Designing a minibinder against a Rufibacter STAS/SEC14 domain-containing protein

A tyrosine is the landmark of this site on the STAS/SEC14 domain-containing protein from Rufibacter. It sits in a target helix, and both helices of the starting minibinder reach it.

Target sequence: MRLEAKNSFDRTFYVVEHNQGLGVIDTLWYGYASQQDLKNACGLGLEVLEKSTCAYKLNDNSQLSGPWSDAVGWLEKEWLPRAMQAGLRYLAHVANRHSYGEVAGEVLRISQIGEQLEYCMFYSREEALAWLKSCQERDRKTALSYSAK

Starting binder: MKLSKAEKKRIRKLLIKQAKKTEREFDKELLAIYQMKADGADPEVVNAALRKLDKKMRKSAKFFVKEFRRYD

Structure prediction before any mutation:
């Protein structure tokens, strides 16, 4: 399942996909978006989370130019309860240095999102995916241990 | 000279509030540029306005990241 959103400049600013090969919800953000555009895009992300019930999400802000930390209050109140109900447990945030994606990452870390999910910040997709893979392996080992006795 | 964990947490909350206020002003600037495009402004004029806003936002983000790290 893959969804996109376009901004008022008719440019794709958001892509979300359940990547079944990697076992993650992969979200990428590009360029500029208004606060309302960001909230609408997060709604599309919830649709993918709810249909997949995937516990592992990559949030890639490395190509995002505009601000979005003001939306974190809405994310705490409206987005987070639904995401957790859908089964989300791990959130990897990829930021570009000296961008509002990095500011948003710091705000997320100290918010209810960072407190209630296992949350890590990275500066590359490769490191973020490696961390998510380690979370998957830990969960697989835990499930096998429970089944064994 | 040394700040407690509670004092650092309070300062970080104030920094978040300040960042949100600054971001709302940038959002207003972005929406004004959207309106320029909708009004039929030359694409070059719209793109120049976006580049100016991008420079402001990058400078602001650098400041806030530095401040968040200072009180981490």
């Amino acid at each position: 399942m893959r969804l996109e959103a376009k901004n008022s400049f008719d440019r794709t600013f958001y892509v979300v996909e359940h990547n079944q090969g990697l076992g993650v919800i992969d979200t990428l953000w590009y360029g500029y978006a208004s606060q309302q555009d960001l909230k609408n895009a997060c709604g599309l992300g919830l649709e993918v989370l709810e249909k997949s019930t995937c516990a592992y999400k990559l949030n890639d802000n490395s190509q995002l130019s505009g601000p979005w930390s003001d939306a974190v209050g809405w994310l705490e109140k409206e987005w987070l309860p639904r995401a957790m109900q859908a089964g989300l447990r791990y959130l990897a945030h990829v930021a570009n240095r000296h961008s509002y994606g990095e500011v948003a990452g710091e705000v997320l870390r100290i918010s209810q999102i960072g407190e209630q999910l296992e949350y890590c910040m990275f500066y590359s997709r490769e490191e973020a995916l490696a961390w998510l893979k380690s979370c998957q392996e830990r969960d697989r080992k835990t499930a096998l241990s429970y089944s064994a006795k | 000279m040394k700040l407690s964990k509670a004092e650092k947490k309070r300062i970080r909350k104030l920094l978040i509030k300040q960042a949100k206020k600054t971001e709302r002003e940038f959002d207003k600037e972005l929406l004004a540029i959207y309106q320029m495009k909708a009004d039929g402004a030359d694409p070059e004029v719209v793109n120049a306005a976006l580049r100016k806003l991008d420079k402001k936002m990058r400078k602001s983000a650098k400041f806030f990241v530095k401040e968040f790290r200072r009180y981490d």

All the structures here, like every gain, loss and tie, are computed rather than measured.

That tyrosine is target Y100. Binder helix 1 runs past target I110, V107, D70, S69 and P67 toward Y32 and F9. Helix 2 returns past target Y32, H98, E102 and E106. Edits always refer to the binder, and each variant is compared with the baseline, meaning the best design so far.

1. What K20N+D27S+A61L does to predicted binding is weaken it sharply. In the starting binder, K20 lies against target S69 and D70, D27 hydrogen bonds to the backbone of target Q35, and A61 rests on target S99 and Y100. The variant cannot be placed reliably, so its contacts are unknown. Leucine may be too large for the alanine's space, but the blame could lie with any of these edits.

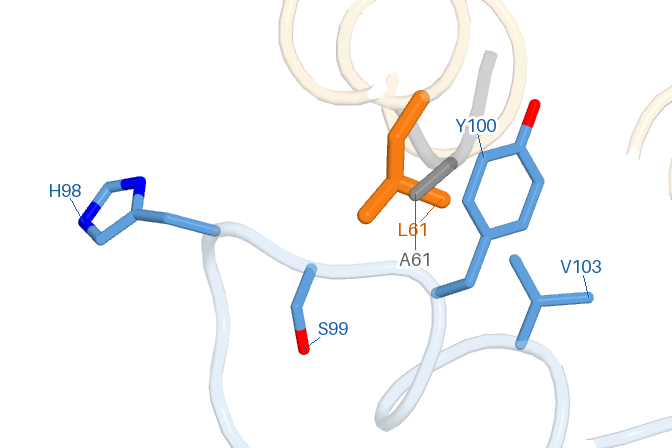
A61L beside target H98, S99, Y100 and V103, with the old side chain gray, the new one orange and target residues blue. The close-ups each come from a single predicted structure, whose polar contacts are dashed; the text counts only contacts that most of the models share.

2. In comparison to the baseline, the binder carrying Y34N shows about the same predicted affinity. Y34, on helix 1, contacts target S8 and F9. Asparagine keeps the F9 contact and hydrogen bonds to S8, while binder D27 loses target Q35 and binder K20 loses target S69. A smaller polar group seems able to stand in for the ring here, but with no gain, the starting design stays.

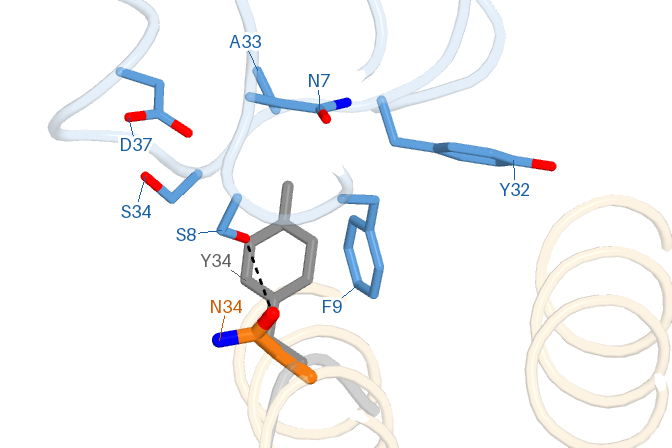
Y34N among target residues including S8, F9 and Y32.

3. For K20I+M57Q+F68I, the computed verdict is an improved binder. On helix 1, I20 keeps the lysine's contact with target S69 but drops D70. On helix 2, M57 had touched target Y32, G66, P67 and Y100, whereas Q57 concentrates on Y100 and hydrogen bonds to it. I68 keeps target E106 and adds I110, a natural partner for an aliphatic side chain. The pose shifts, also bringing binder R12 against target I110. The new hydrogen bond and nonpolar contacts may both help, though their shares cannot be separated. All three edits enter the baseline.

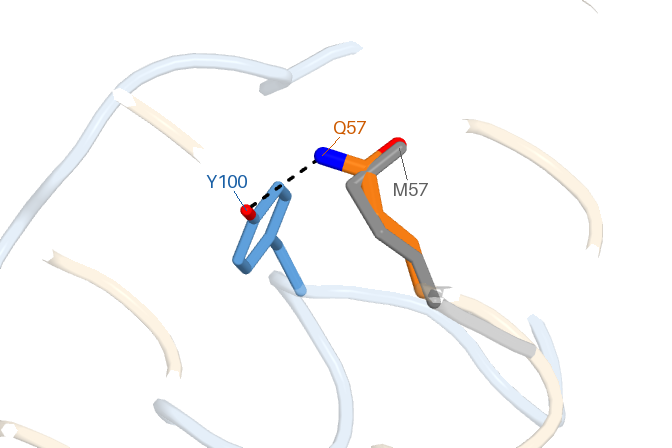
M57Q beside target Y100, with the old binder laid onto the new pose.

4. R24I+I68N+R69V is predicted to weaken binding greatly. In the baseline, binder R24 forms a salt bridge with target D70, while binder R69 pairs with target E102 and E106 and hydrogen bonds to Y123. Isoleucine and valine can do neither job, and N68 puts a polar group where isoleucine met target I110. No dependable complex emerges. Removing the partners of the target's acidic residues is a plausible cause, though it is not tested alone. The edits are dropped.

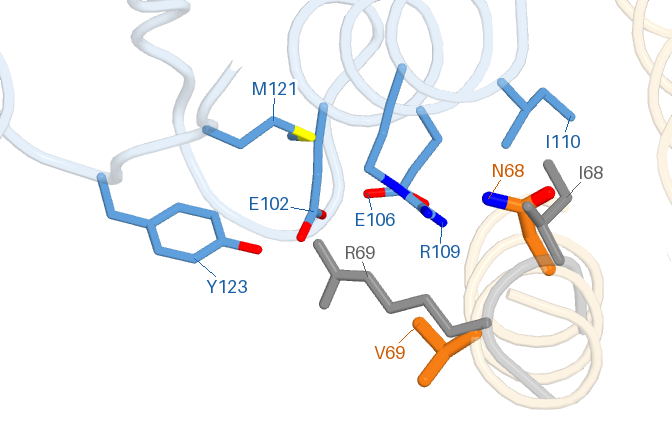
R69V and I68N laid onto the earlier pose, near target E102, E106, R109, I110 and Y123.

5. The effect of Q57M+A61W on modelled binding, judged against the baseline, is a large reduction. Methionine contacts target Y32 and P67 but gives up the glutamine's hydrogen bond to Y100. Where A61 touched target H98 and S99, tryptophan spreads across R97 through Y100 and bonds to the S99 backbone. The pose shifts, separating binder R12 from target I110 and binder K62 from target H98. The large ring may win its local contacts at the expense of the overall fit. Neither edit is kept.

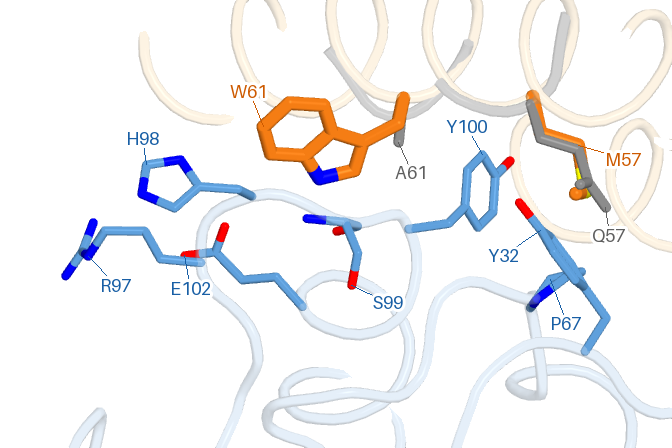
A61W and Q57M near target Y32, P67 and R97 through Y100, with the old binder laid onto the new pose.

6. What I20L+R58L is expected to do to binding is weaken it. L20 keeps target S69 and adds W68, and L58, on helix 2, settles against target H98, which the arginine only grazed. Meanwhile, binder I68 loses target E106. These changes do not clearly explain the decline, but they show that extra contact need not bring a better prediction. The baseline stands.

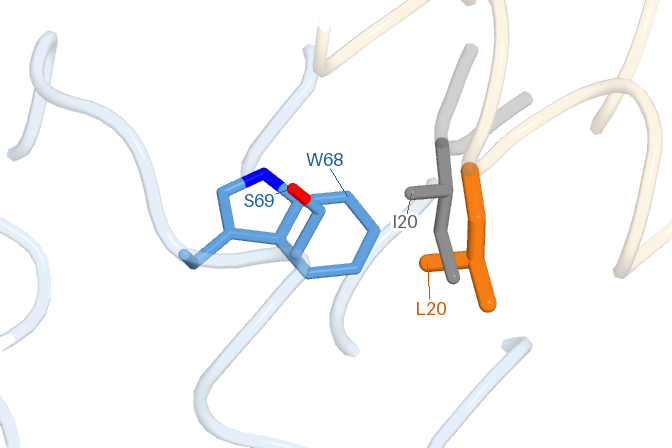
I20L beside target W68 and S69.

7. Compared with the baseline, the binder carrying E23I+D27M+A61L shows a large loss of predicted affinity. Binder E23 lies against target P67, W68, S69 and Y100 and hydrogen bonds to the backbone of W68 and S69, which an isoleucine side chain cannot do. The other edits add bulk beside target P67 and beside H98 and S99. No trustworthy binding position is found, just as with the earlier variant containing A61L, although both also replace binder D27. The set is discarded.

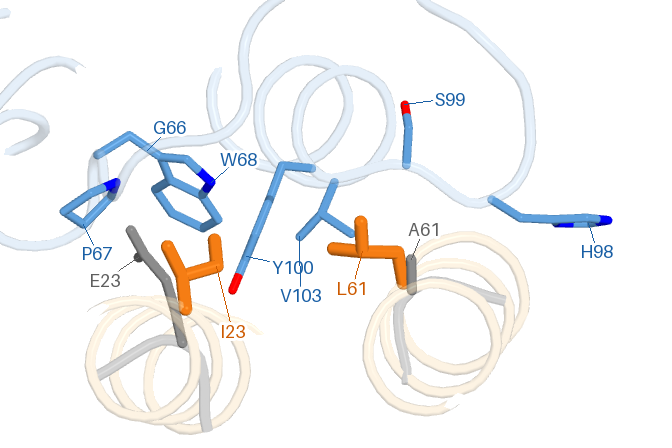
E23I and A61L laid onto the earlier pose, near target P67, W68, H98, S99 and Y100.

8. D27M+Q57I greatly weakens computed binding. Binder D27 had rested on target P67, and binder Q57 had hydrogen bonded to target Y100. Both become nonpolar, and the complex is too uncertain for new contacts to be read. Since binder A61 is untouched, bulk there cannot explain every such collapse, and one or both of these polar residues probably matter. The baseline keeps them.

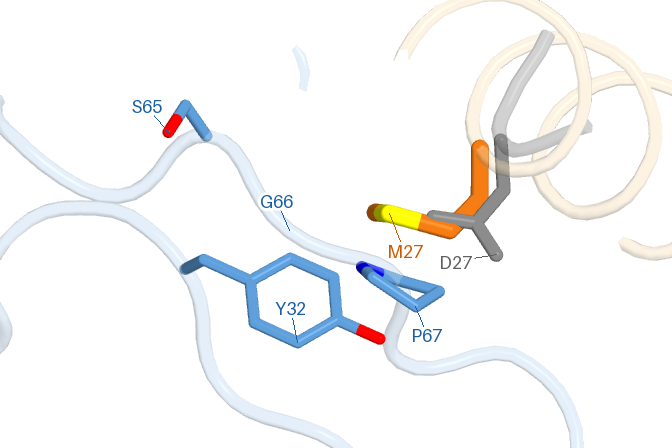
D27M laid onto the earlier pose, near target Y32, S65, G66 and P67.

9. For I68Q, the predicted verdict is an impaired binder. Glutamine still reaches target E106 but loses I110. The pose shifts, taking binder R12 off target I110 and loosening the fit of binder Q57 against target Y100. Because this edit comes alone, the loss belongs to position 68. A reasonable inference is that isoleucine suits the nonpolar patch at target I110 better than an amide does, so I68 stays.

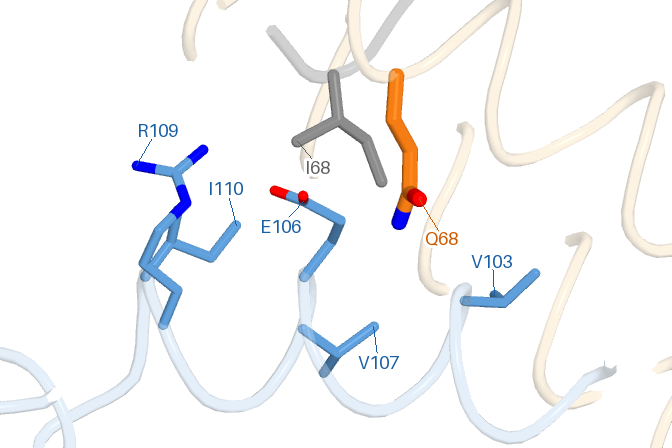
I68Q near target V103, E106, V107, R109 and I110.

10. The effect of R12P+E23I+A61S on predicted binding is a reduction from the baseline. P12 only brushes target I110, where arginine made firm contact, and proline also tends to disturb a helix. I23 keeps target P67 and Y100 but loses the backbone hydrogen bonds to W68 and S69. S61 touches target H98 and S99 as alanine did. The helix 1 edits look the likelier causes, though binder I68 also loses target E106. None is carried forward.

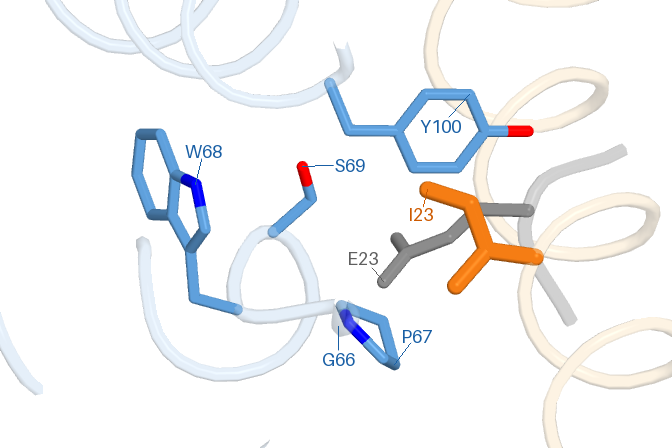
E23I beside target G66, P67, W68, S69 and Y100.

11. What I16T+E23L+D72S does to modelled binding is leave it about as is. T16 keeps target V107 but loses I110, L23 retains only target Y100, and S72, at the binder's end, replaces a salt bridge to target R109 with a hydrogen bond. The thinner contacts do not explain the tie. Still, the backbone bonds made by binder E23 appear dispensable here, which cautions against blaming earlier losses on their removal alone. The baseline is unchanged.

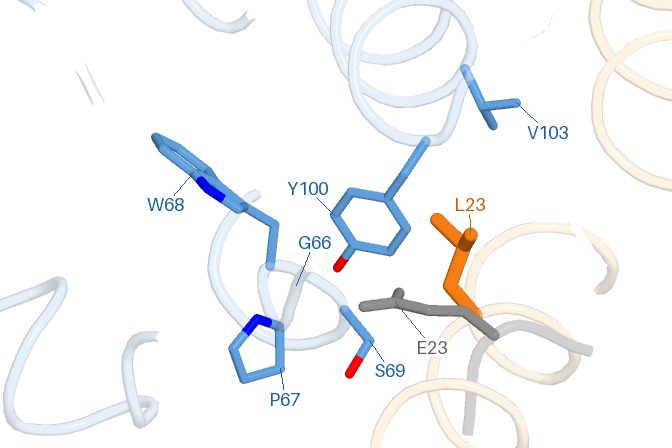
E23L near target P67, W68, S69, Y100 and V103.

12. In comparison to the baseline, the binder carrying D27L+I68Y shows a loss of computed affinity. L27 touches target P67 as aspartate did. Y68 keeps target E106 but trades I110 for V103 and V107. Binder Q57 and S60 gain hydrogen bonds to target Y100, while binder R24 loses its salt bridge to target D70. Losing target I110 echoes I68Q, but the broken salt bridge or the missing aspartate could matter as much. Both edits are dropped.

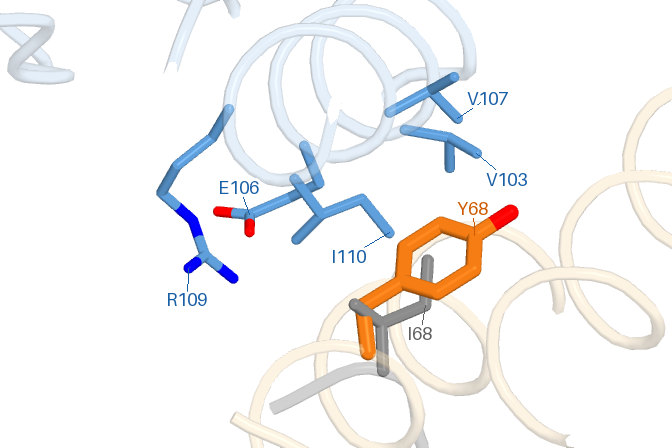
I68Y near target V103, E106, V107, R109 and I110.

13. For L31A, the modelled verdict is an improved binder. Neither leucine nor alanine at this helix 1 position makes lasting contact with the target, so the contacts offer no explanation. Alanine favors helices, and its smaller size might let the binder settle differently, but that is conjecture. L31A joins the baseline.

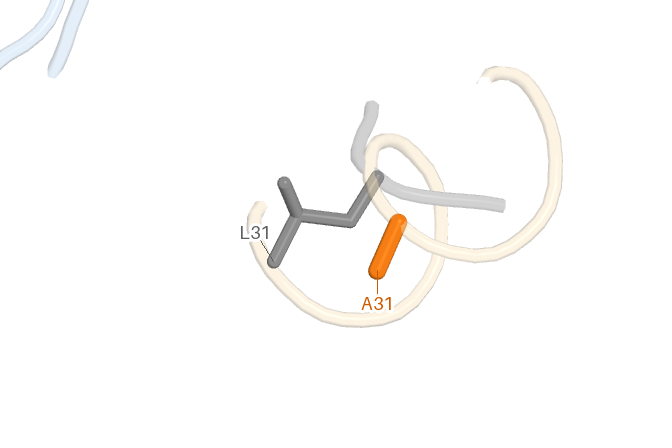
L31A, with no target residue close enough to be drawn.

14. N47D is predicted to weaken binding. This helix 2 position has no persistent target contact before or after gaining a negative charge. Elsewhere, binder A19 and E23 gain hydrogen bonds to target Y100 and D70, respectively, while binder A61 loses target H98. The effect is presumably indirect, and these contacts do not account for it. The baseline stays as it is.

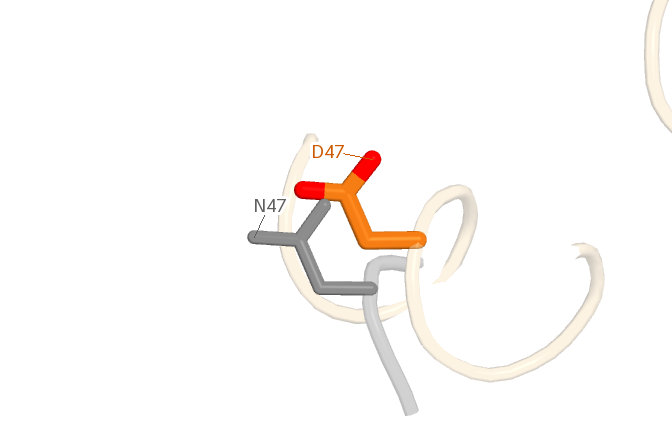
N47D, with no target residue near enough to appear.

15. The effect of I33L+N47D on predicted binding, judged against the baseline, is a large improvement. Neither position holds a steady target contact in the baseline or the variant. However, binder L30 now meets target Y100, and binder Y34 meets target F9 and Y32. Since N47D alone is unfavorable, I33L makes the difference, perhaps by adjusting how helix 1 presents its neighbors to those aromatic rings. Whether I33L needs N47D is untested. Both enter the baseline.

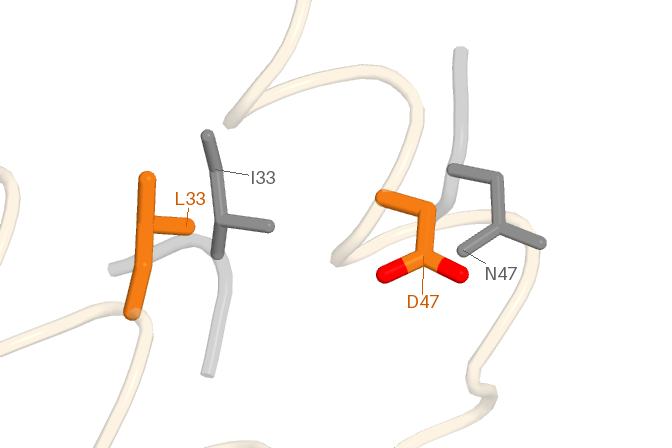
I33L and N47D, with no target residue close enough to be shown.

16. What E25K+Q57E+I68L does to computed binding is weaken it. Position 25, on helix 1, has no regular target contact either way. Q57 had rested on target S99 and Y100, whereas E57 turns to target Y32 and hydrogen bonds there. I68, by now only skimming target E106, R109 and I110, becomes a leucine against V103. The pose shifts, pulling binder R12 and I16 off target I110. It also puts binder R12 near target R109 and binder D27 near target D70, where like charges may repel. The edits are not kept.

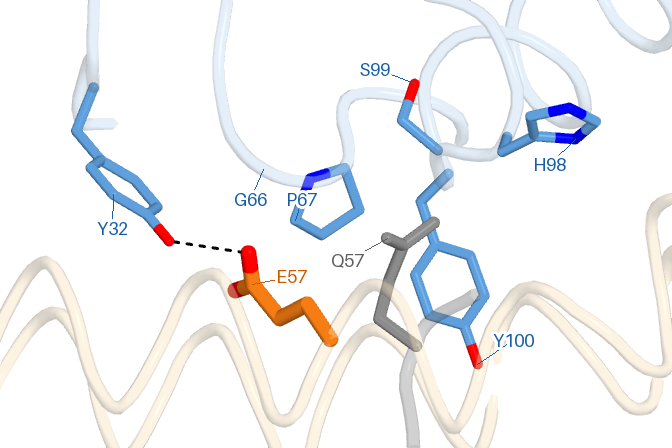
Q57E near target Y32, G66, P67, H98, S99 and Y100.

The best design overall is variant 15, which carries K20I+L31A+I33L+N47D+M57Q+F68I and is predicted to bind far better than the start.

Final binder: MKLSKAEKKRIRKLLIKQAIKTEREFDKELAALYQMKADGADPEVVDAALRKLDKKQRKSAKFFVKEIRRYD

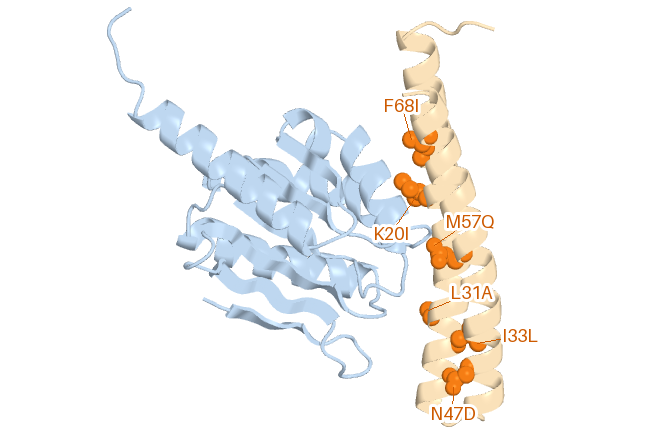
The whole final complex, with the target pale blue, the binder pale orange and side chains that differ from the start as orange spheres.

The predictions favor a binder that covers the target's aromatic residues. Binder F26, L30 and the neutral, polar Q57 surround target Y100, while binder Y34 meets target F9 and Y32, although asparagine is tolerated there in the starting design. Binder I16 and R12 cover target I110, and binder I20 and V65 add aliphatic contact near target S69 and V103, respectively. At binder position 68, isoleucine is favored over glutamine even though its final contact is light.

The favored design also matches charges, with binder R24 against target D70, binder R69 against target E102 and E106, and binder D72 against target R109. Binder D72 and E23 appear replaceable in at least one combination.

The predictions argue for avoiding bulky residues at binder position 61, replacements for D27 or Q57, and the joint removal of R24 and R69, though all of that evidence comes from combined edits. They also reward attention to binder positions off the interface, favoring alanine at 31 and, alongside D47, leucine at 33.